Q: One phenylalanine stands out on this Hpt domain-containing protein from an uncultured Eubacterium species, offering an aromatic surface beside a lysine. The binder is a nanobody, numbered sequentially along its chain.

Target: MQIKEFYGVIGSDYQKVFARLCSNAIITKFVKAFLQDESYCNFISEYKKGNLEDAFRAVHMFKGLCLNLGFENLSQSSIEITKALRGGKNDVTPQMIEKLTKDYNFVVENIKNIDD

Starting binder: QVQLQESGGGLVAAGGSLRLSCAASGNISGILLMGWYRQAPGKERELVASIFNYDDLDYADSVKGRFTISRDNAKNTVYLAMASLKPEDTAVYYCAAASLERSDDEDDYYELRMYWGQGTQVTVSS

Predicted starting complex, target first:
Amino acid sequence: MQIKEFYGVIGSDYQKVFARLCSNAIITKFVKAFLQDESYCNFISEYKKGNLEDAFRAVHMFKGLCLNLGFENLSQSSIEITKALRGGKNDVTPQMIEKLTKDYNFVVENIKNIDD
Amino acid sequence: QVQLQESGGGLVAAGGSLRLSCAASGNISGILLMGWYRQAPGKERELVASIFNYDDLDYADSVKGRFTISRDNAKNTVYLAMASLKPEDTAVYYCAAASLERSDDEDDYYELRMYWGQGTQVTVSS
């Protein structure tokens, strides 16, 4: 599928992203580079270890990446967790982790369907 | 807050060579990608070559083996060495940069923005 169709599939506003980046080729480059991002896995790992400061830094970085790429549902999932960890608190629930992971996997699987 | 200054375009015979330069200035610390796009008359702007994170190179299939992108990090300058030029390479060539800029909005994150040069004409005569 083409990059515009990809955004439609993940329920995100393609036109908002295009207004910032002004090129399908650049958007596609950054979207495909998302598959190499480690911040999601780092968040999961640090959170499971109880390293909440490192978990916060990882999910805050991940949120920024999702916002830049216009992944609207995944941005919302990561914003909720970022807020739940900000300032040293831990208001994260298992349901929030499950939602983040579901939203992440959905984006990753659909990136694999973008034409070269 | 990023300014791009291009140079090196012109008229060249088929089979000839040109070297384009693009110097970045202003708030350059957030630049993640620099590259070259081109737009031929009646066609859409297309990626020619790019450098992501200083060492991840990408080329359009139509220019592989003929064009080389490089970067001088000390000068924040990207180059496009064009060899074996063909009439179909005739286009306006644009320098581009993707830069992270601090958001004025919620959650104090950096926003990715695209900057373009003014363009330089490359004309390849048969």

How do they meet?

A: That residue is the target's Phe30, on a largely helical face contacted by all three CDRs and the framework. All structures and outcomes here are computed, not measured. Each candidate edits the reference, the best binder so far.

Q: Briefly: Leu33→Val/Tyr110→Ile and predicted binding?

A: No real effect. In CDR1, Val33 trades leucine's contact with target Ile26 for one with Phe30. In CDR3, Ile110 keeps the hydrogen bond to target Asn68, which uses the binder's backbone. The reference stays.

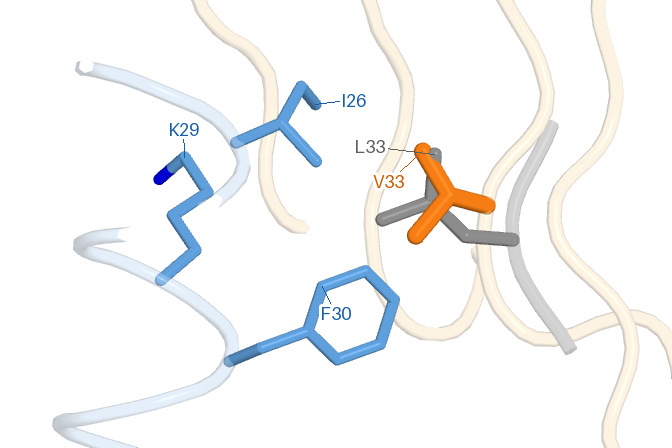
Leu33→Val near Ile26, Lys29 and Phe30, with the old side chain gray, the new one orange and target residues blue. The close-ups each come from a single predicted structure, whose polar contacts are dashed; the text follows the consensus of the predictions, so the two can differ.

Q: Would Ala98→Ile/Asp108→Pro bind weaker than the reference, or stronger?

A: Much stronger, by prediction, and both CDR3 edits carry forward. Alanine touches only target Phe30, while isoleucine also reaches Ile26, plausibly filling hydrophobic space. Position 108 grazes target His60 either way. The framework's Tyr37 gains a hydrogen bond to target Leu21's backbone, though binder Leu112 loses Leu21. Neither edit is tested alone.

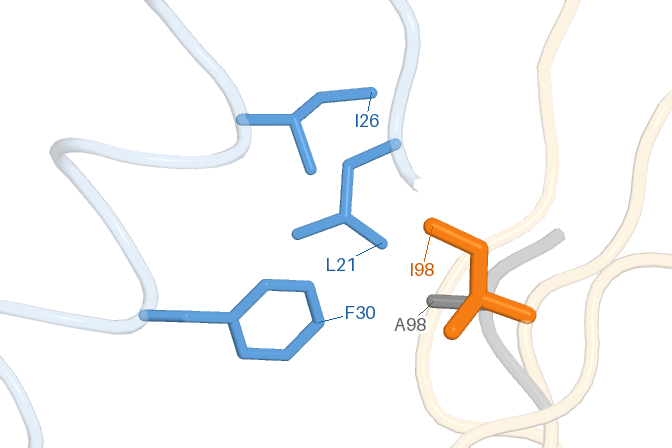
Ala98→Ile beside target Leu21, Ile26 and Phe30.

Q: What's the predicted binding outcome of Leu33→Asn/Ile98→Lys?

A: A large reduction, with no reliable binding mode. Both original side chains lie against target Ile26, and Ile98 also meets Phe30. Burying lysine's charge there is probably costly, though asparagine may contribute.

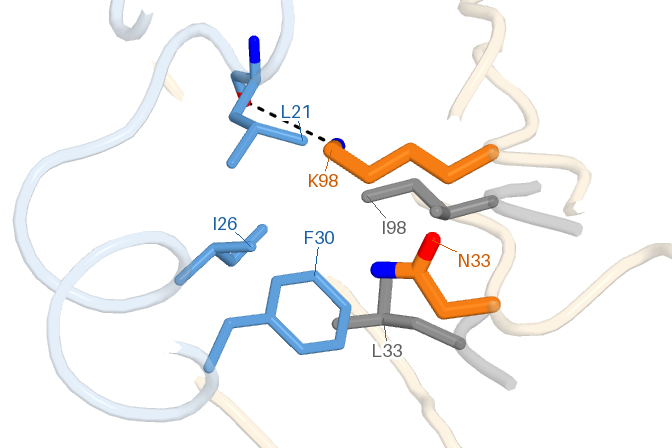
Ile98→Lys and Leu33→Asn with target Leu21, Ile26 and Phe30.

Q: Relative to the reference, is Phe52→Leu/Pro108→Ser a tighter or looser binder?

A: Neither; modelled affinity about matches, so the reference stays. CDR2's Phe52 rests on target Lys29 and Phe30, whereas leucine only brushes Lys29. Ser108 loses a faint contact with His60. The contacts don't explain why this costs so little.

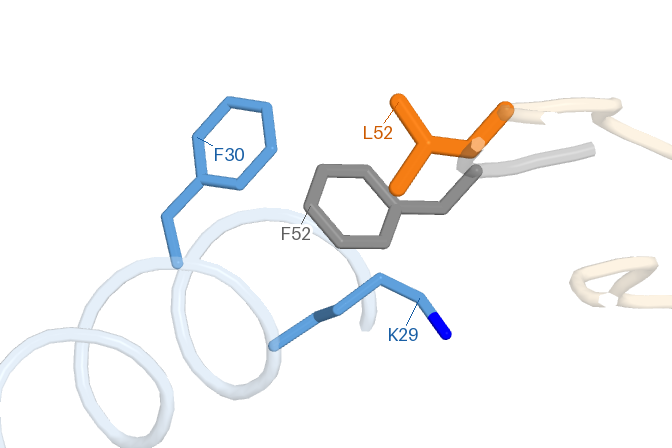
Phe52→Leu beside target Lys29 and Phe30.

Q: Is Tyr110→Ser/Leu112→Arg predicted to bind more strongly?

A: No, it appears far weaker, and its placement is uncertain. Both original CDR3 residues hydrogen-bond to target Asn68 through their backbones, and Leu112 also leans on it. Arginine may be unwelcome so close to the target's hydrophobic patch.

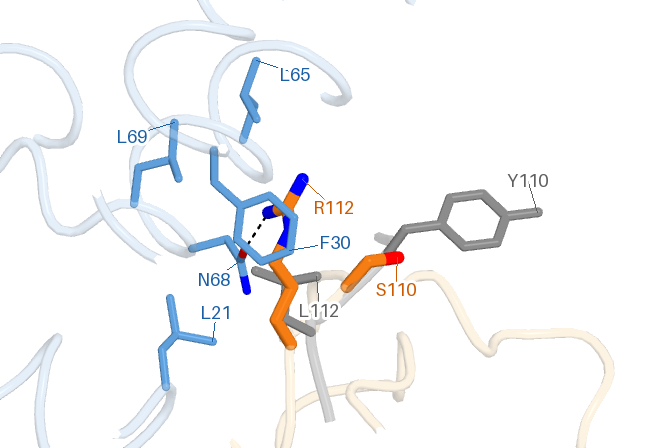
Leu112→Arg and Tyr110→Ser with target Leu21, Phe30, Asn68 and Leu69.

Q: Imagine a binder differing from the reference only by Leu33→Met/Ser50→Arg. How would its affinity compare?

A: Much lower, as computed. Met33 nearly loses target Ile26, while CDR2's Arg50 presses against it where serine hardly reaches. The framework's Tyr37 and Leu47 lose contacts, suggesting that arginine's bulk pushes the surfaces apart.

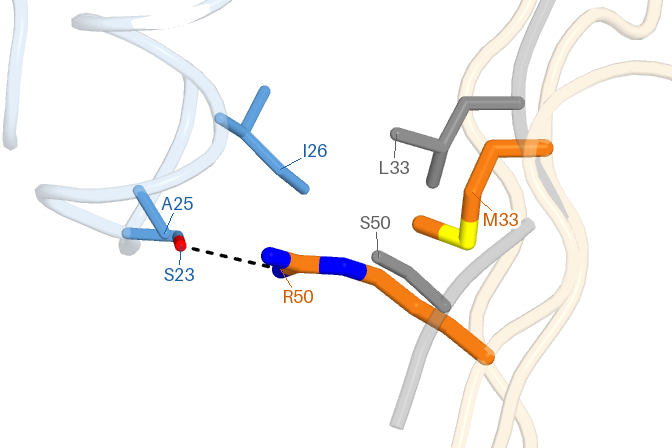
Ser50→Arg and Leu33→Met near target Ser23, Ala25 and Ile26.

Q: Briefly: Asp56→Glu/Asp107→Gln and predicted binding?

A: The pair impairs it. CDR2's Glu56 keeps the salt bridge to target Lys29 but no longer nestles against it. CDR3's neutral Gln107 gives up the bridge to Arg86 and rests on target Phe56. The lost charge pairing is a likely cost.

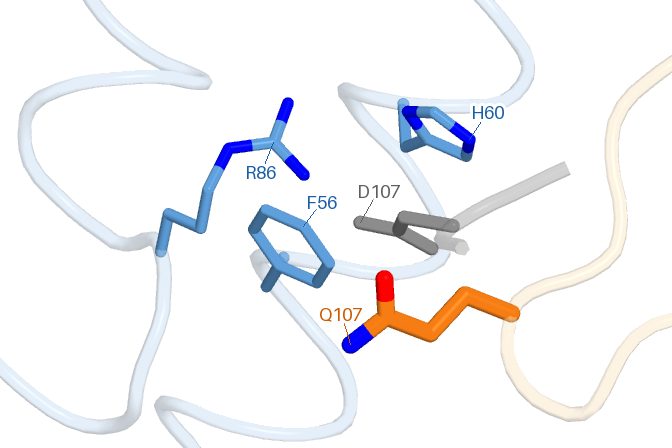
Asp107→Gln near target Phe56, His60 and Arg86, with the old binder laid onto the new pose.

Q: Would Phe52→Tyr/Ser99→Ala bind weaker or stronger?

A: Stronger, the prediction says, making it the new reference. Tyr52 keeps a ring against target Lys29 and Phe30, and CDR3's position 99 has no lasting contact either way. These unchanged contacts don't explain the gain.

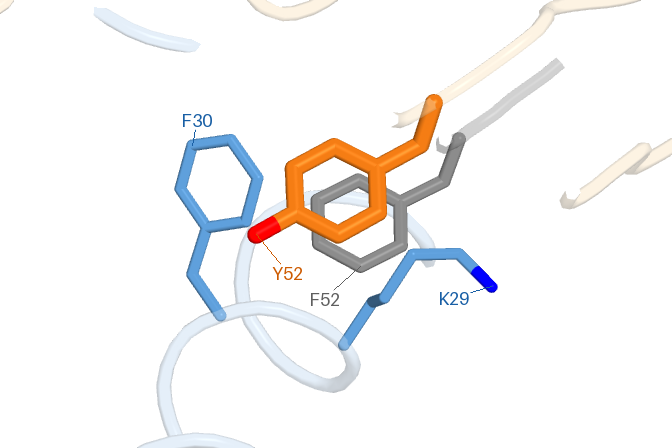
Phe52→Tyr beside target Lys29 and Phe30.

Q: What's the computed outcome of Tyr109→Thr/Glu111→Gln?

A: A reduction in binding. CDR3's Tyr109 covers target Gly64 and Leu67, while the shorter threonine touches His60 and Gly64 but misses Leu67. Position 111 skims Asn68 either way. Glycine leaves a flat spot that probably suits a ring.

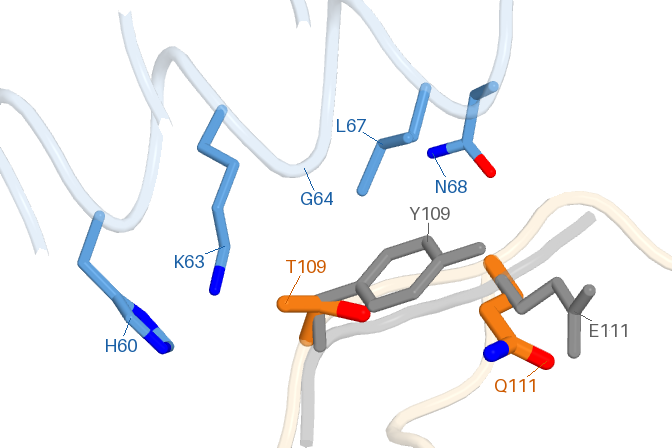
Tyr109→Thr and Glu111→Gln near target His60, Gly64, Leu67 and Asn68.

Q: Against the reference, is Asp56→Met/Asp107→Asn tighter or looser?

A: Far looser in the prediction, with no dependable pose. In the current reference, Asp56 pairs with target Lys29, while Asp107 pairs with Lys63 and Arg86 and hydrogen-bonds to His60. Neutral replacements cannot form those salt bridges, which likely explains the drop.

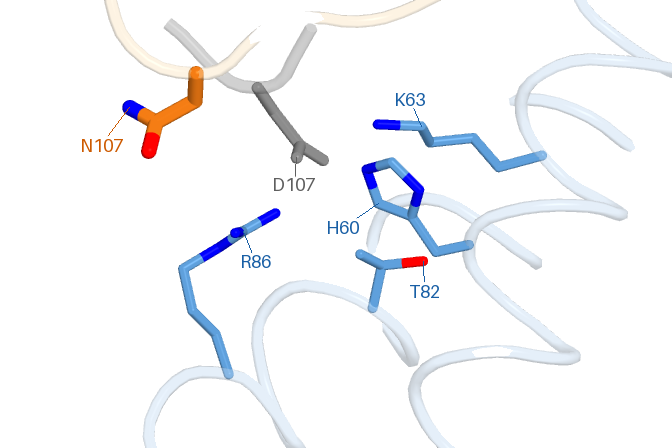
Asp107→Asn laid onto the earlier pose, near target His60, Lys63 and Arg86.

Q: Is Tyr109→Trp/Leu112→Val predicted to bind more strongly?

A: No, it appears weaker. Tryptophan still covers target Gly64 and Leu67. Valine keeps the backbone bond to Asn68 and adds one to Arg20, but loses leucine's contact with Phe30. Its shorter reach may be the cost.

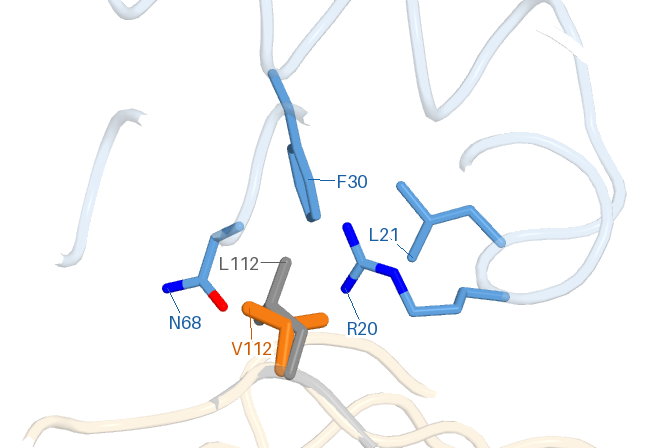
Leu112→Val among target Arg20, Leu21, Phe30 and Asn68.

Q: Imagine changing only Arg102→Pro/Arg113→Lys. How would affinity compare?

A: It is expected to be comparable, so the reference stays. Neither CDR3 position holds a target contact before or after, which fits that tolerance.

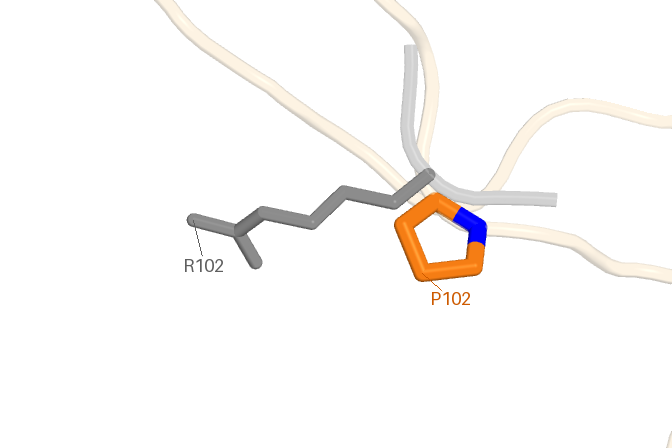
Arg102→Pro, with no target residue close enough to draw.

Q: Briefly: Asp56→Pro/Asp107→Lys and predicted binding?

A: The pair impairs it severely, leaving no trustworthy pose. Proline cannot pair with target Lys29, and Lys107 would bring positive charge toward Lys63 and Arg86, probably replacing attraction with repulsion.

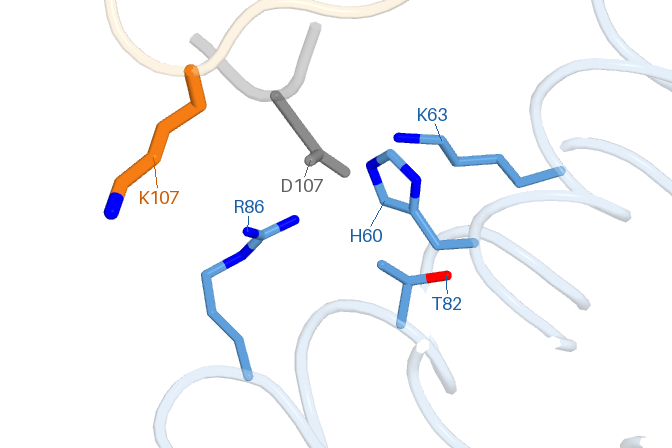
Asp107→Lys laid onto the earlier pose, near target His60, Lys63 and Arg86.

Q: Would Tyr54→Asp/Tyr110→Glu bind weaker or stronger?

A: Stronger, by prediction, and it becomes the reference. CDR2's Tyr54 has no stable contact, but aspartate joins Asp56 in pairing with target Lys29. Glu110 retains the backbone bond to Asn68. The new bridge may help, as may the added negative charge near a basic surface.

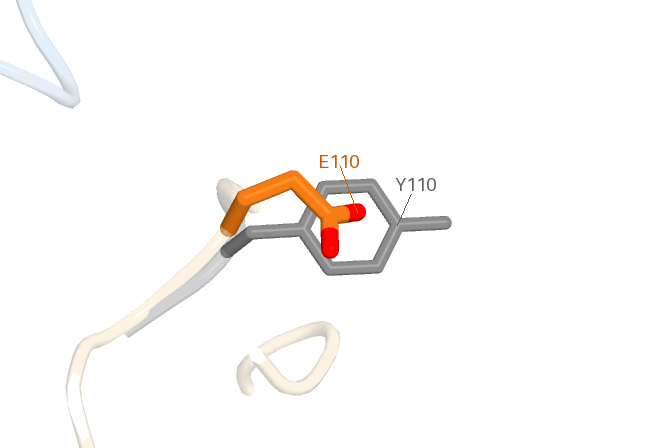
Tyr110→Glu, with no target residue close enough to draw.

Q: What's the predicted outcome of Ile98→Thr/Asp107→Ser?

A: A large reduction, and the complex is no longer convincingly placed. Ile98 now touches target Leu21, Ile26 and Phe30, a patch that small, polar threonine should suit poorly. Serine removes the charge facing Lys63 and Arg86. Either could be responsible.

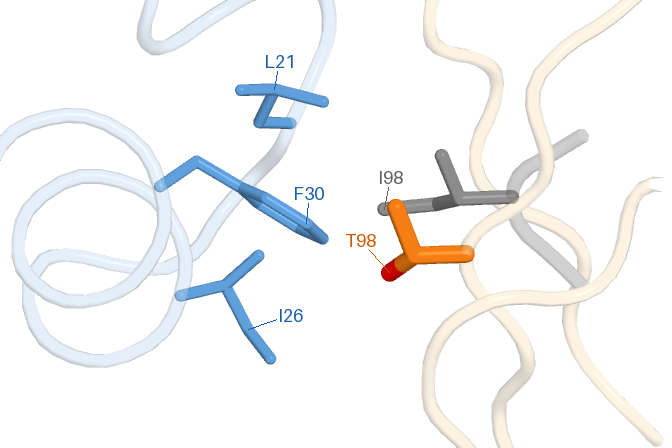
Ile98→Thr beside target Leu21, Ile26 and Phe30.

Q: Is Asp107→Pro/Glu111→Asn tighter or looser than the reference?

A: Looser, as modelled. Pro107 settles against target Phe56 and His60, forming a backbone bond to the latter, but forfeits aspartate's salt bridges. Position 111 still only grazes Asn68. Binder Asp105 takes over Lys63, apparently without fully compensating.

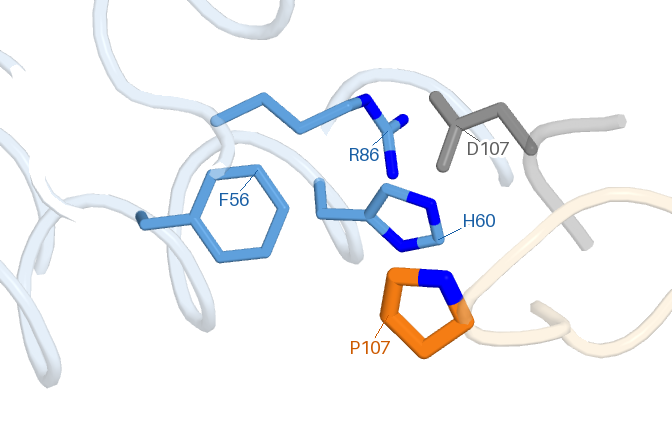
Asp107→Pro near target Phe56, His60 and Arg86, with the old binder laid onto the new pose.

Q: Is Tyr52→Ile/Pro108→Gly predicted to bind more strongly?

A: No, it appears weaker. Ile52 keeps target Lys29 but loses Phe30, and binder Asp54 loses its salt bridge. Gly108 preserves proline's backbone bond to His60 but may loosen the loop. Leucine and serine are tolerated here earlier, so losing the two rings is an incomplete explanation.

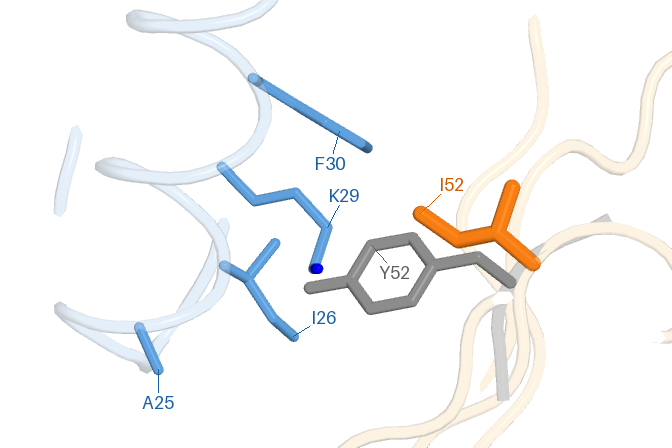
Tyr52→Ile near target Ile26, Lys29 and Phe30.

Q: Imagine changing only Leu33→Asn/Leu112→Phe. How would affinity compare?

A: Roughly unchanged in the prediction, so the reference stays. Asn33 loses target Phe30 and nearly loses Ile26, while Phe112 keeps leucine's contacts and adds Leu21 and Leu69. The effects may cancel. Tolerance of Asn33 also hints that Lys98 is the main problem in their earlier pairing.

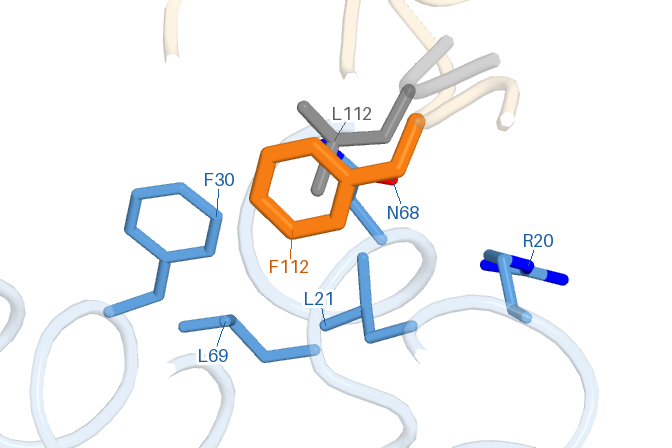
Leu112→Phe among target Leu21, Phe30, Asn68 and Leu69.

Q: Which design comes out best?

A: The one carrying Phe52→Tyr/Tyr54→Asp/Ala98→Ile/Ser99→Ala/Asp108→Pro/Tyr110→Glu. It is predicted to bind far better than the start, with a confidently modelled interface.

Its sequence: QVQLQESGGGLVAAGGSLRLSCAASGNISGILLMGWYRQAPGKERELVASIYNDDDLDYADSVKGRFTISRDNAKNTVYLAMASLKPEDTAVYYCAAIALERSDDEDPYEELRMYWGQGTQVTVSS

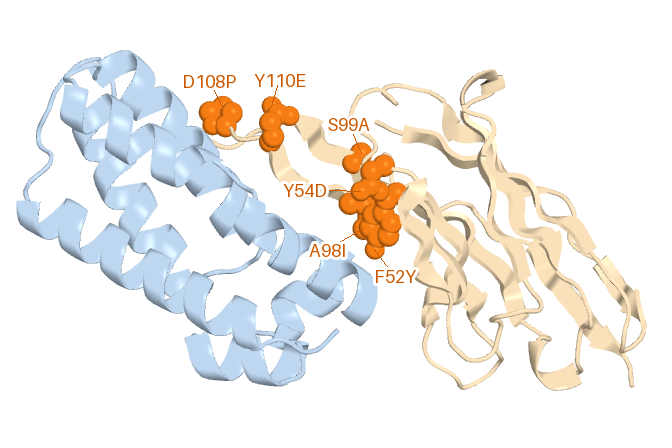
The whole final complex, with the target pale blue, the binder pale orange and side chains that differ from the start as orange spheres.

Q: What does this target want from a binder?

A: The predictions favor hydrophobic cover for its Leu21, Ile26 and Phe30, with acidic partners on either side. On the binder, that means isoleucine at 98, leucine or perhaps phenylalanine at 112, and tyrosine at 52, supported by the framework's Tyr37 and Leu47. Aspartates at 54 and 56 meet target Lys29, and another at 107 meets His60, Lys63 and Arg86. Binder Tyr109 covers target Gly64 and Leu67. Position 110 bonds through its backbone and accepts varied side chains.

Because the edits come in pairs, individual credit remains an inference. Still, the predictions favor avoiding polar or charged residues at 98, arginine at 50 or 112, and small side chains at 109 or 112. They also favor keeping Asp107, since every candidate that replaces it is predicted to bind more weakly.